# Remodelling a minibinder for the flavin reductase HsaB

The target is HsaB, the reductase subunit of a flavin-dependent monooxygenase from Actinomycetes.

Target sequence: MSSTNLRAVLAQWATGVVVVTTIRDDGGRHGMTASSFTSVALDPPLVSISLTTASTTCRLIRRSGVFAINVLGHDHEEIGRRFATASGDPAARFALGDWDTAPSGAAILTDAVAWLDCAVAACHPAGDHTIVLGLVQDAARPRPAPPLIYHDRTYHEGIAR

Starting binder: RTLADHLESDDVDLDERIRNQQAFFRSLKEGYGDDFAKIRALGARFREVFRERGAREGLRYAREAMVEAEAALEAKRARQ

The predicted pose of the binder on its target:
């Protein structure tokens, strides 16, 4: 099966959209848009995210040992797009949106639908990716809003029935 | 060498590490409340010990820091 065909098949699985944040070596902020976030367990409170092993995001999370998950609402499409690009100064991405600092030091989006502040519990290599298991240390739901949805490589608004 | 590398190569059970990390954060929150700068500094020190000395020493540091946080909580309650 070609990678292009597999990508098209996987694109049919709808996901939410998050910005994963962590700390740079100099204490500054780093973030990247992802759609691989999954809950794992409630007790203990565990989540996971899969990241390309070679990515700066994965390297910084493994180095800092912390990350936050910022769940985007339907009105956060521009933030989702800004943090999905590899271009420019990574810190400049944070000029868009209102960010605070979680107890871990990772950035949290103040008007996220939800955020989770995590410590790395384990890292599991899997092909060209690393599955990062996180222990949730703090979490909040700052506002109710329909989620931003990623499906067929396009952003959509989640609609309650 | 990263914190994640030490977690993967460690001689301490994963479930034990998770429970200790959870207890560590809860203890800091109870002892220091919303003093996020203090909590962040102690968390950073914990991660530094883990990175430099491995999981066993990191967990020892965490347990010692939890004792200090518990003492801070007790001292705060005695003043109230």
């Amino acid at each position: 099966m070609s990678s292009t065909n597999l990508r098209a098949v996987l694109a049919q699985w709808a996901t939410g959209v998050v910005v994963v944040t962590t700390i740079r070596d100099d204490g500054g902020r780093h973030g990247m848009t992802a759609s691989s976030f999954t809950s794992v367990a409630l007790d203990p409170p565990l989540v996971s995210i899969s990241l390309t092993t070679a990515s700066t995001t994965c390297r910084l999370i493994r180095r800092s040992g912390v990350f936050a998950i910022n769940v985007l609402g339907h009105d956060h499409e521009e933030i989702g797009r800004r943090f999905a690009t590899a271009s420019g100064d990574p810190a400049a991405r944070f000029a868009l949106g209102d960010w605070d600092t979680a107890p871990s030091g990772a950035a949290i989006l103040t008007d996220a639908v939800a955020w989770l502040d995590c410590a790395v519990a384990a890292c599991h290599p899997a092909g060209d990716h690393t599955i990062v298991l996180g222990l949730v240390q703090d979490a909040a739901r700052p506002r109710p809003a329909p989620p931003l949805i990623y499906h067929d490589r396009t952003y959509h608004e989640g609609i309650a029935r | 060498r990263t914190l994640a590398d030490h977690l993967e190569s460690d001689d301490v059970d994963l479930d034990e590490r998770i429970r200790n990390q959870q207890a560590f954060f809860r203890s800091l929150k109870e002892g220091y409340g919303d003093d996020f700068a203090k909590i962040r500094a102690l968390g950073a020190r914990f991660r530094e010990v883990f990175r430099e000395r491995g999981a066993r020493e990191g967990l020892r540091y965490a347990r010692e820091a939890m004792v200090e946080a518990e003492a801070a909580l007790e001292a705060k309650r005695a003043r109230q």

All structures and binding outcomes here are computed predictions, not measurements.

## Step 1: E8V and R40K

E8V in helix 1 and R40K in helix 3 altered a starting design with no reliable placement on the target, so neither old residue had known partners. The variant ranked worse. It too lacked a dependable pose, leaving no contacts to explain the result.

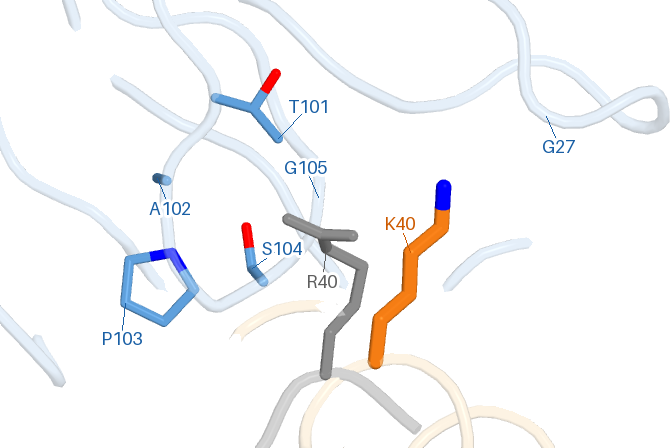
R40K near target T101, A102 and P103, with the old side chain gray, the new one orange and target residues blue. Here and below, any dashes link polar atoms that lie close in one sampled model; the discussion ignores those that don't recur across predictions.

## Step 2: F25Y

F25Y added a hydroxyl to a helix 2 ring with no assignable contacts. The design was predicted to bind better and became the running best. A credible pose emerged, with Y25 against target A119 and Q137. Tyrosine's polar tip probably suited this partly polar surface.

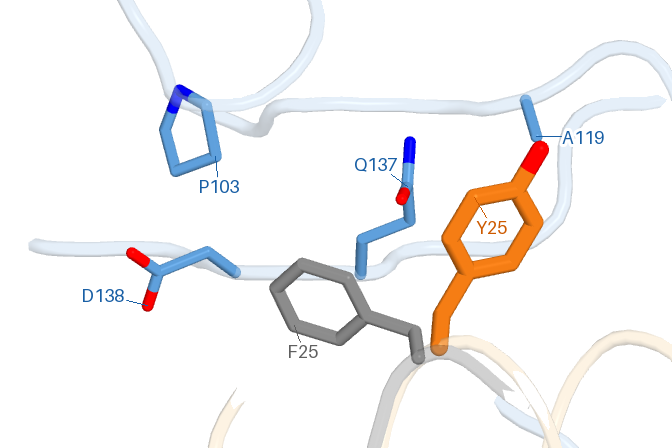
F25Y with target P103, A119, Q137 and D138.

## Step 3: L3V, Q21R, K29M and R47Q

In helix 1, L3 had touched target G65. In helix 2, Q21 had hydrogen-bonded to the target's V120 backbone and K29 had paired with its D138. R47, in helix 3, had bonded to the target's S64 backbone and lain against G65 and V66.

With all four replaced, the design ranked worse and its placement became uncertain. Disturbing these polar links may have contributed, but no replacement could be singled out.

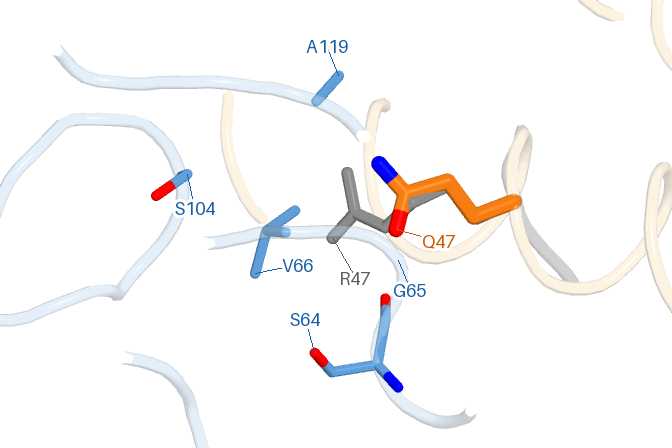
R47Q overlaid on the earlier pose, near target S64, G65 and V66.

## Step 4: L7I, Q22L, F36Q and G43Y

These replacements spanned the first three helices. L7 had rested on target V120 and A121, Q22 on L135 and F36 on P103, while G43 had no lasting partner. The combination was predicted to bind far better and was carried forward.

Y43 lay against target V66, P103, S104 and Q137, hydrogen-bonding to Q137. L22 met target P45 and L135, a nonpolar patch suited to leucine. I7 kept target V120, and Q36 only grazed P103. Elsewhere, binder R17 gained a bond to the target's A121 backbone, while Q21 lost its bond to V120. Filling the space beside glycine plausibly helped, though the gain belonged to the whole set.

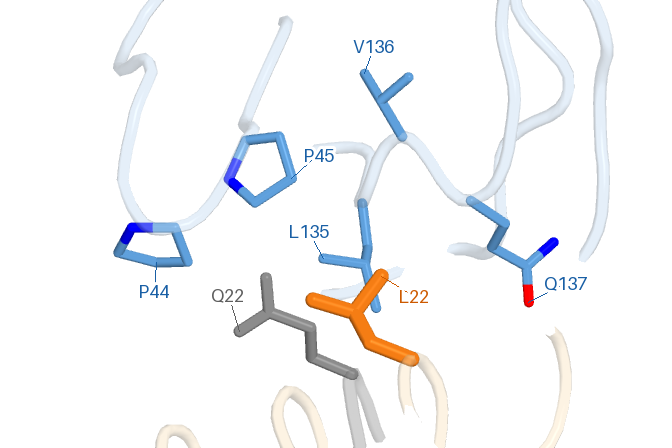
Q22L with target P44, P45 and L135.

## Step 5: Y43R

Y43R exchanged the ring lying on target V66, P103, S104 and Q137 for a flexible, charged chain. The variant ranked far worse, and no trustworthy pose remained. This lone replacement showed that position 43 mattered, probably because arginine could not reproduce tyrosine's flat packing and well-placed hydroxyl.

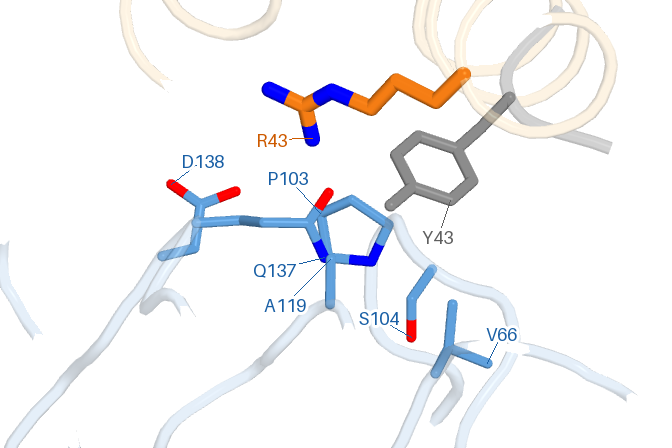
Y43R with target V66, P103, S104 and Q137.

## Step 6: L3F, E8G, R40N and R47M

L3 had touched target S64 and G65 and shared a backbone hydrogen bond with R62, which also formed a salt bridge with binder E8. R40 had stretched along target T101, A102 and P103, and R47 had bonded to the S64 backbone.

Predicted binding was far worse, with no reliable placement. Glycine may have loosened helix 1, and asparagine may have been too short at 40, but these effects were not separable.

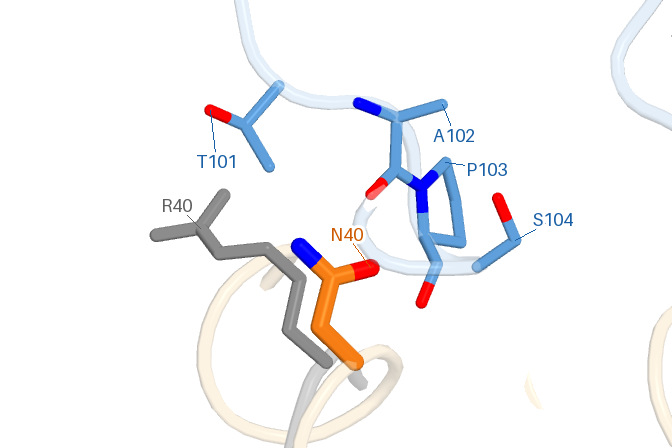
R40N overlaid on the earlier pose, near target T101, A102 and P103.

## Step 7: A4F, R17K, Y43G and V49I

A4 had nestled against target R62, bonded backbone to backbone, and R17 had bonded to the target's A121 backbone. Y43 had covered the patch around target P103, while V49 in helix 3 had no regular partner. The design ranked far worse.

The pose shifted. F4 only brushed target R62 and C123, while K17, G43 and I49 held no steady contacts. Losing the ring at 43 was a likely contributor, consistent with step 5.

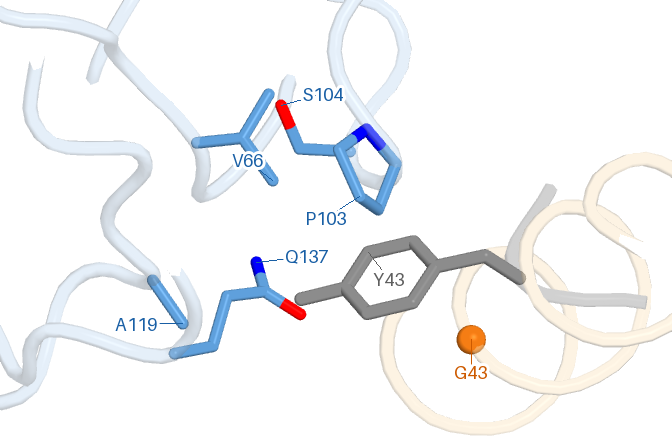
Y43G with target V66, P103, S104 and Q137.

## Step 8: A41E

A41E placed a charge at a helix 3 position that made no persistent target contact. The ranking was essentially unchanged, and the running best stayed. Glutamate also found no partner, suggesting a tolerant site outside the interface.

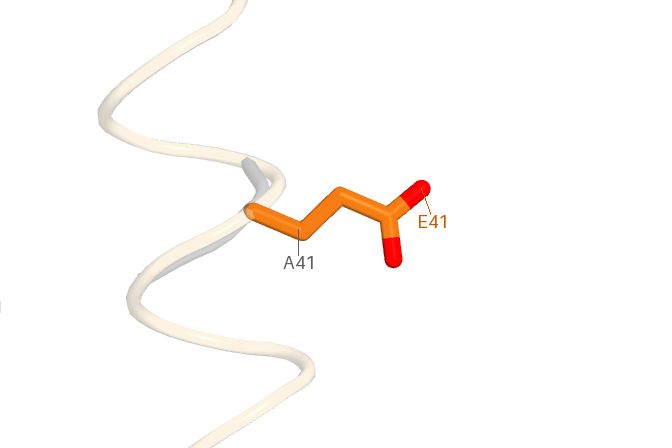
A41E, with no target residue close enough to draw.

## Step 9: E8Q and R17Y

E8 had formed the salt bridge with target R62, and R17 in helix 2 had bonded to the target's A121 backbone. The double replacement was predicted to bind better and became the running best.

Q8 lay against target A122 and C123, bonding to the C123 backbone, while Y17 bonded to the target's V120 backbone. Binder Q21 gained contact with target L135 and a hydrogen bond to Q137, although L22 left P45 and R47 lost its bond to S64. Neutral polar groups seemed to suit this strand's exposed backbone, but neither replacement was tested alone.

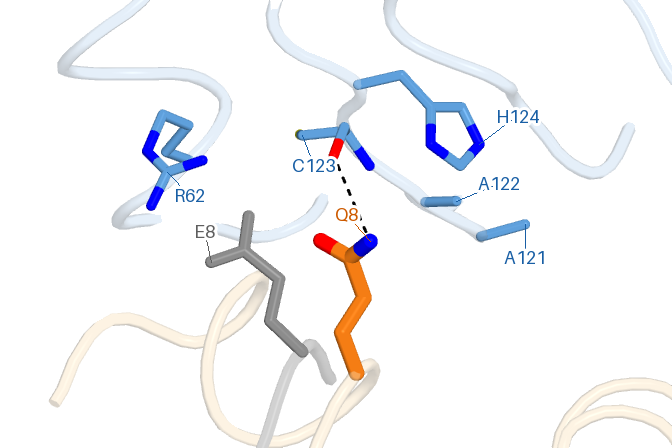
E8Q with target R62, A122 and C123.

## Step 10: L14Q and Y61W

L14 in helix 2 had only skimmed target A121, and Y61 in helix 4 had no stable target contact. Together the replacements ranked far worse. Q14 gained a hydrogen bond to the target's R62 backbone, and W61 remained unengaged. The contacts did not explain the loss; disturbed packing within the binder was one possibility.

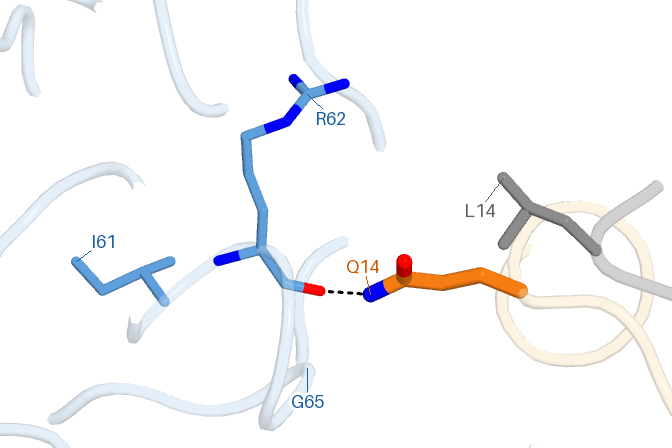
L14Q near target I61, R62 and G65, with the old binder overlaid on the new pose.

## Step 11: R77E

R77E reversed a charge near the end of helix 4, where arginine had no sustained target contact. The variant was predicted to bind far worse and could not be placed reliably. No lost contact at 77 accounted for this. A negative charge may have destabilized the helix's C-terminal end.

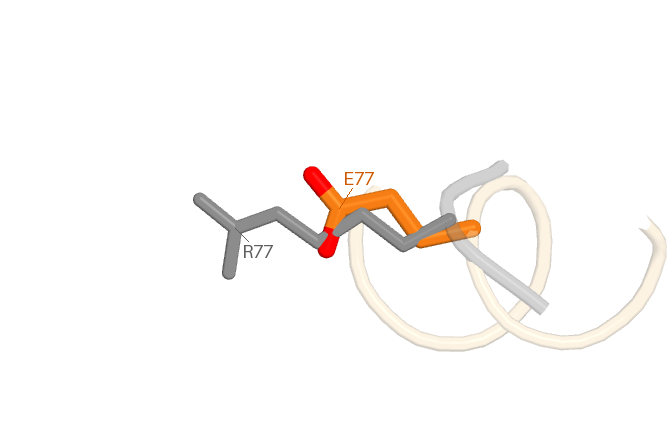
R77E overlaid on the earlier pose, with no target residue close enough to draw.

## Step 12: L3D, I7V, K29H and Y43F

L3 had adjoined target R62, S64 and G65, and I7 had covered V120 and A121. K29 had paired with target D138, and the Y43 contacts had included a hydrogen bond to Q137.

The design ranked far worse, without a convincing pose. Phenylalanine lacks the hydroxyl and histidine is mostly uncharged, so both polar links were probably compromised, though the helix 1 changes could also have been responsible.

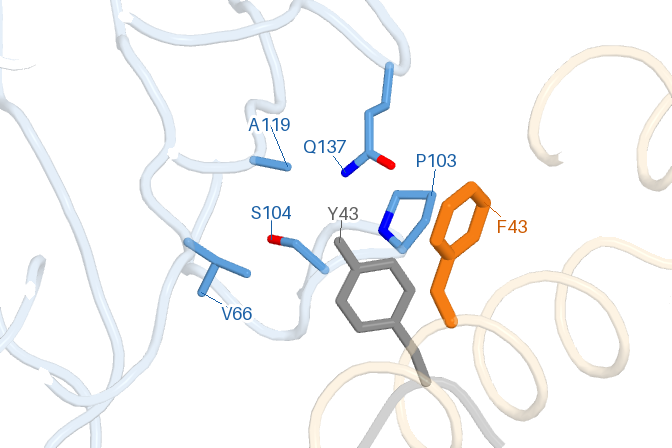
Y43F with target V66, P103, S104 and Q137.

## Step 13: F50M and R77E

Neither F50 in helix 3 nor R77 had engaged the target steadily. Replacing both gave far worse predicted binding. The new residues also stayed unengaged, but binder I7 lost target A121, L22 lost L135, and Q21 lost its bond to Q137, while binder L14 and I18 settled against A121. The effect appeared indirect, and since R77E alone had been damaging, F50M could not be judged.

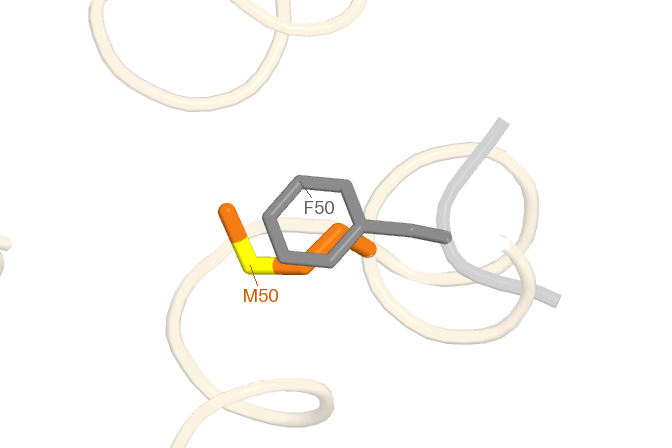
F50M, with no target residue close enough to draw.

## Step 14: Y17E, I18V, Y25F and R40E

Y17 had bonded to the target's V120 backbone, and I18 had touched its P44 and L135. Y25 had contacted target P103, D117, Q137 and D138, hydrogen-bonding to D117, while R40 had lined T101 to P103.

The variant ranked far worse and had no dependable placement. Losing the Y25 hydroxyl fitted the lesson of step 2, but the other replacements may have contributed too.

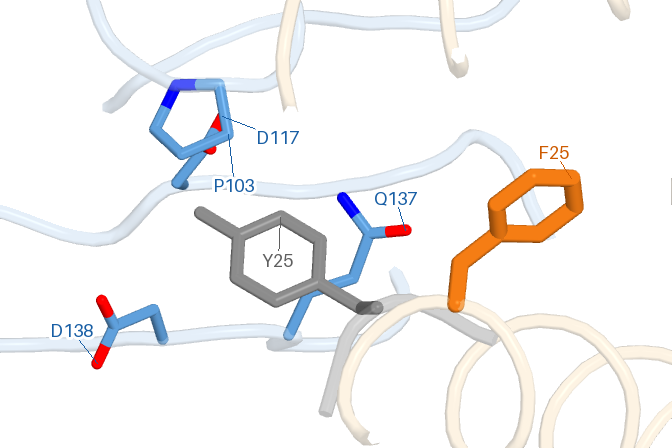
Y25F overlaid on the earlier pose, near target P103, D117, Q137 and D138.

## Step 15: D10P and L42I

D10, in the loop after helix 1, and L42, in helix 3, had no consistent target partners. The variant ranked about the same and was not kept. Neither new residue engaged the target, and the loop apparently tolerated proline.

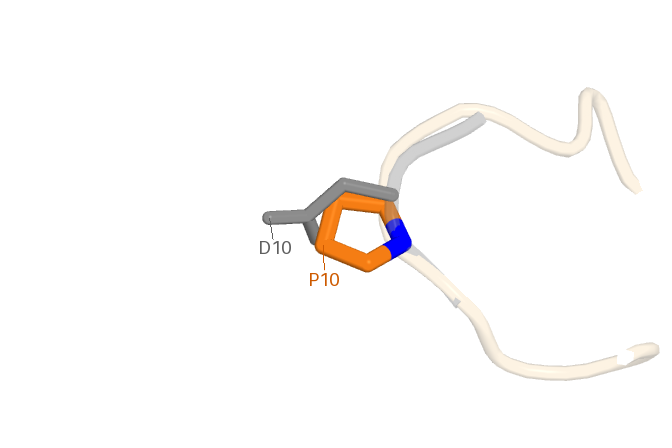
D10P, with no target residue close enough to draw.

## What the predictions favor against HsaB

The overall best came from step 9 and ranked far better than the start, with a confidently modelled interface. It carried L7I, E8Q, R17Y, Q22L, F25Y, F36Q and G43Y.

Final binder: RTLADHIQSDDVDLDEYIRNQLAFYRSLKEGYGDDQAKIRALYARFREVFRERGAREGLRYAREAMVEAEAALEAKRARQ

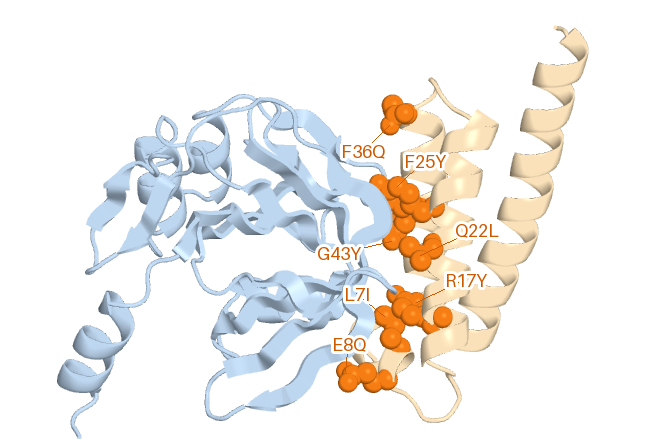
The final complex, with the target pale blue, the binder pale orange and side chains that differ from the start as orange spheres.

The predictions most clearly favor tyrosines at binder positions 25 and 43, each supported by a single replacement. Their rings flank target P103, and they hydrogen-bond to target D117 and Q137, respectively.

Other preferences rest on grouped replacements and modelled contacts. Aliphatic side chains suit binder position 7, against target V120 and A121, and positions 18 and 22, against L135. Neutral hydrogen-bonding groups suit 8, 17 and 21, facing the target's C123 backbone, V120 backbone and Q137. Binder K29 and D5 complement target D138 and R62, the backbone of L3 and A4 also holds R62, and the long R40 side chain lines target T101 to P103.

The predictions argue against arginine at 43, removing either key tyrosine's hydroxyl, and glutamate at 77, even though that position makes no steady contact with the target.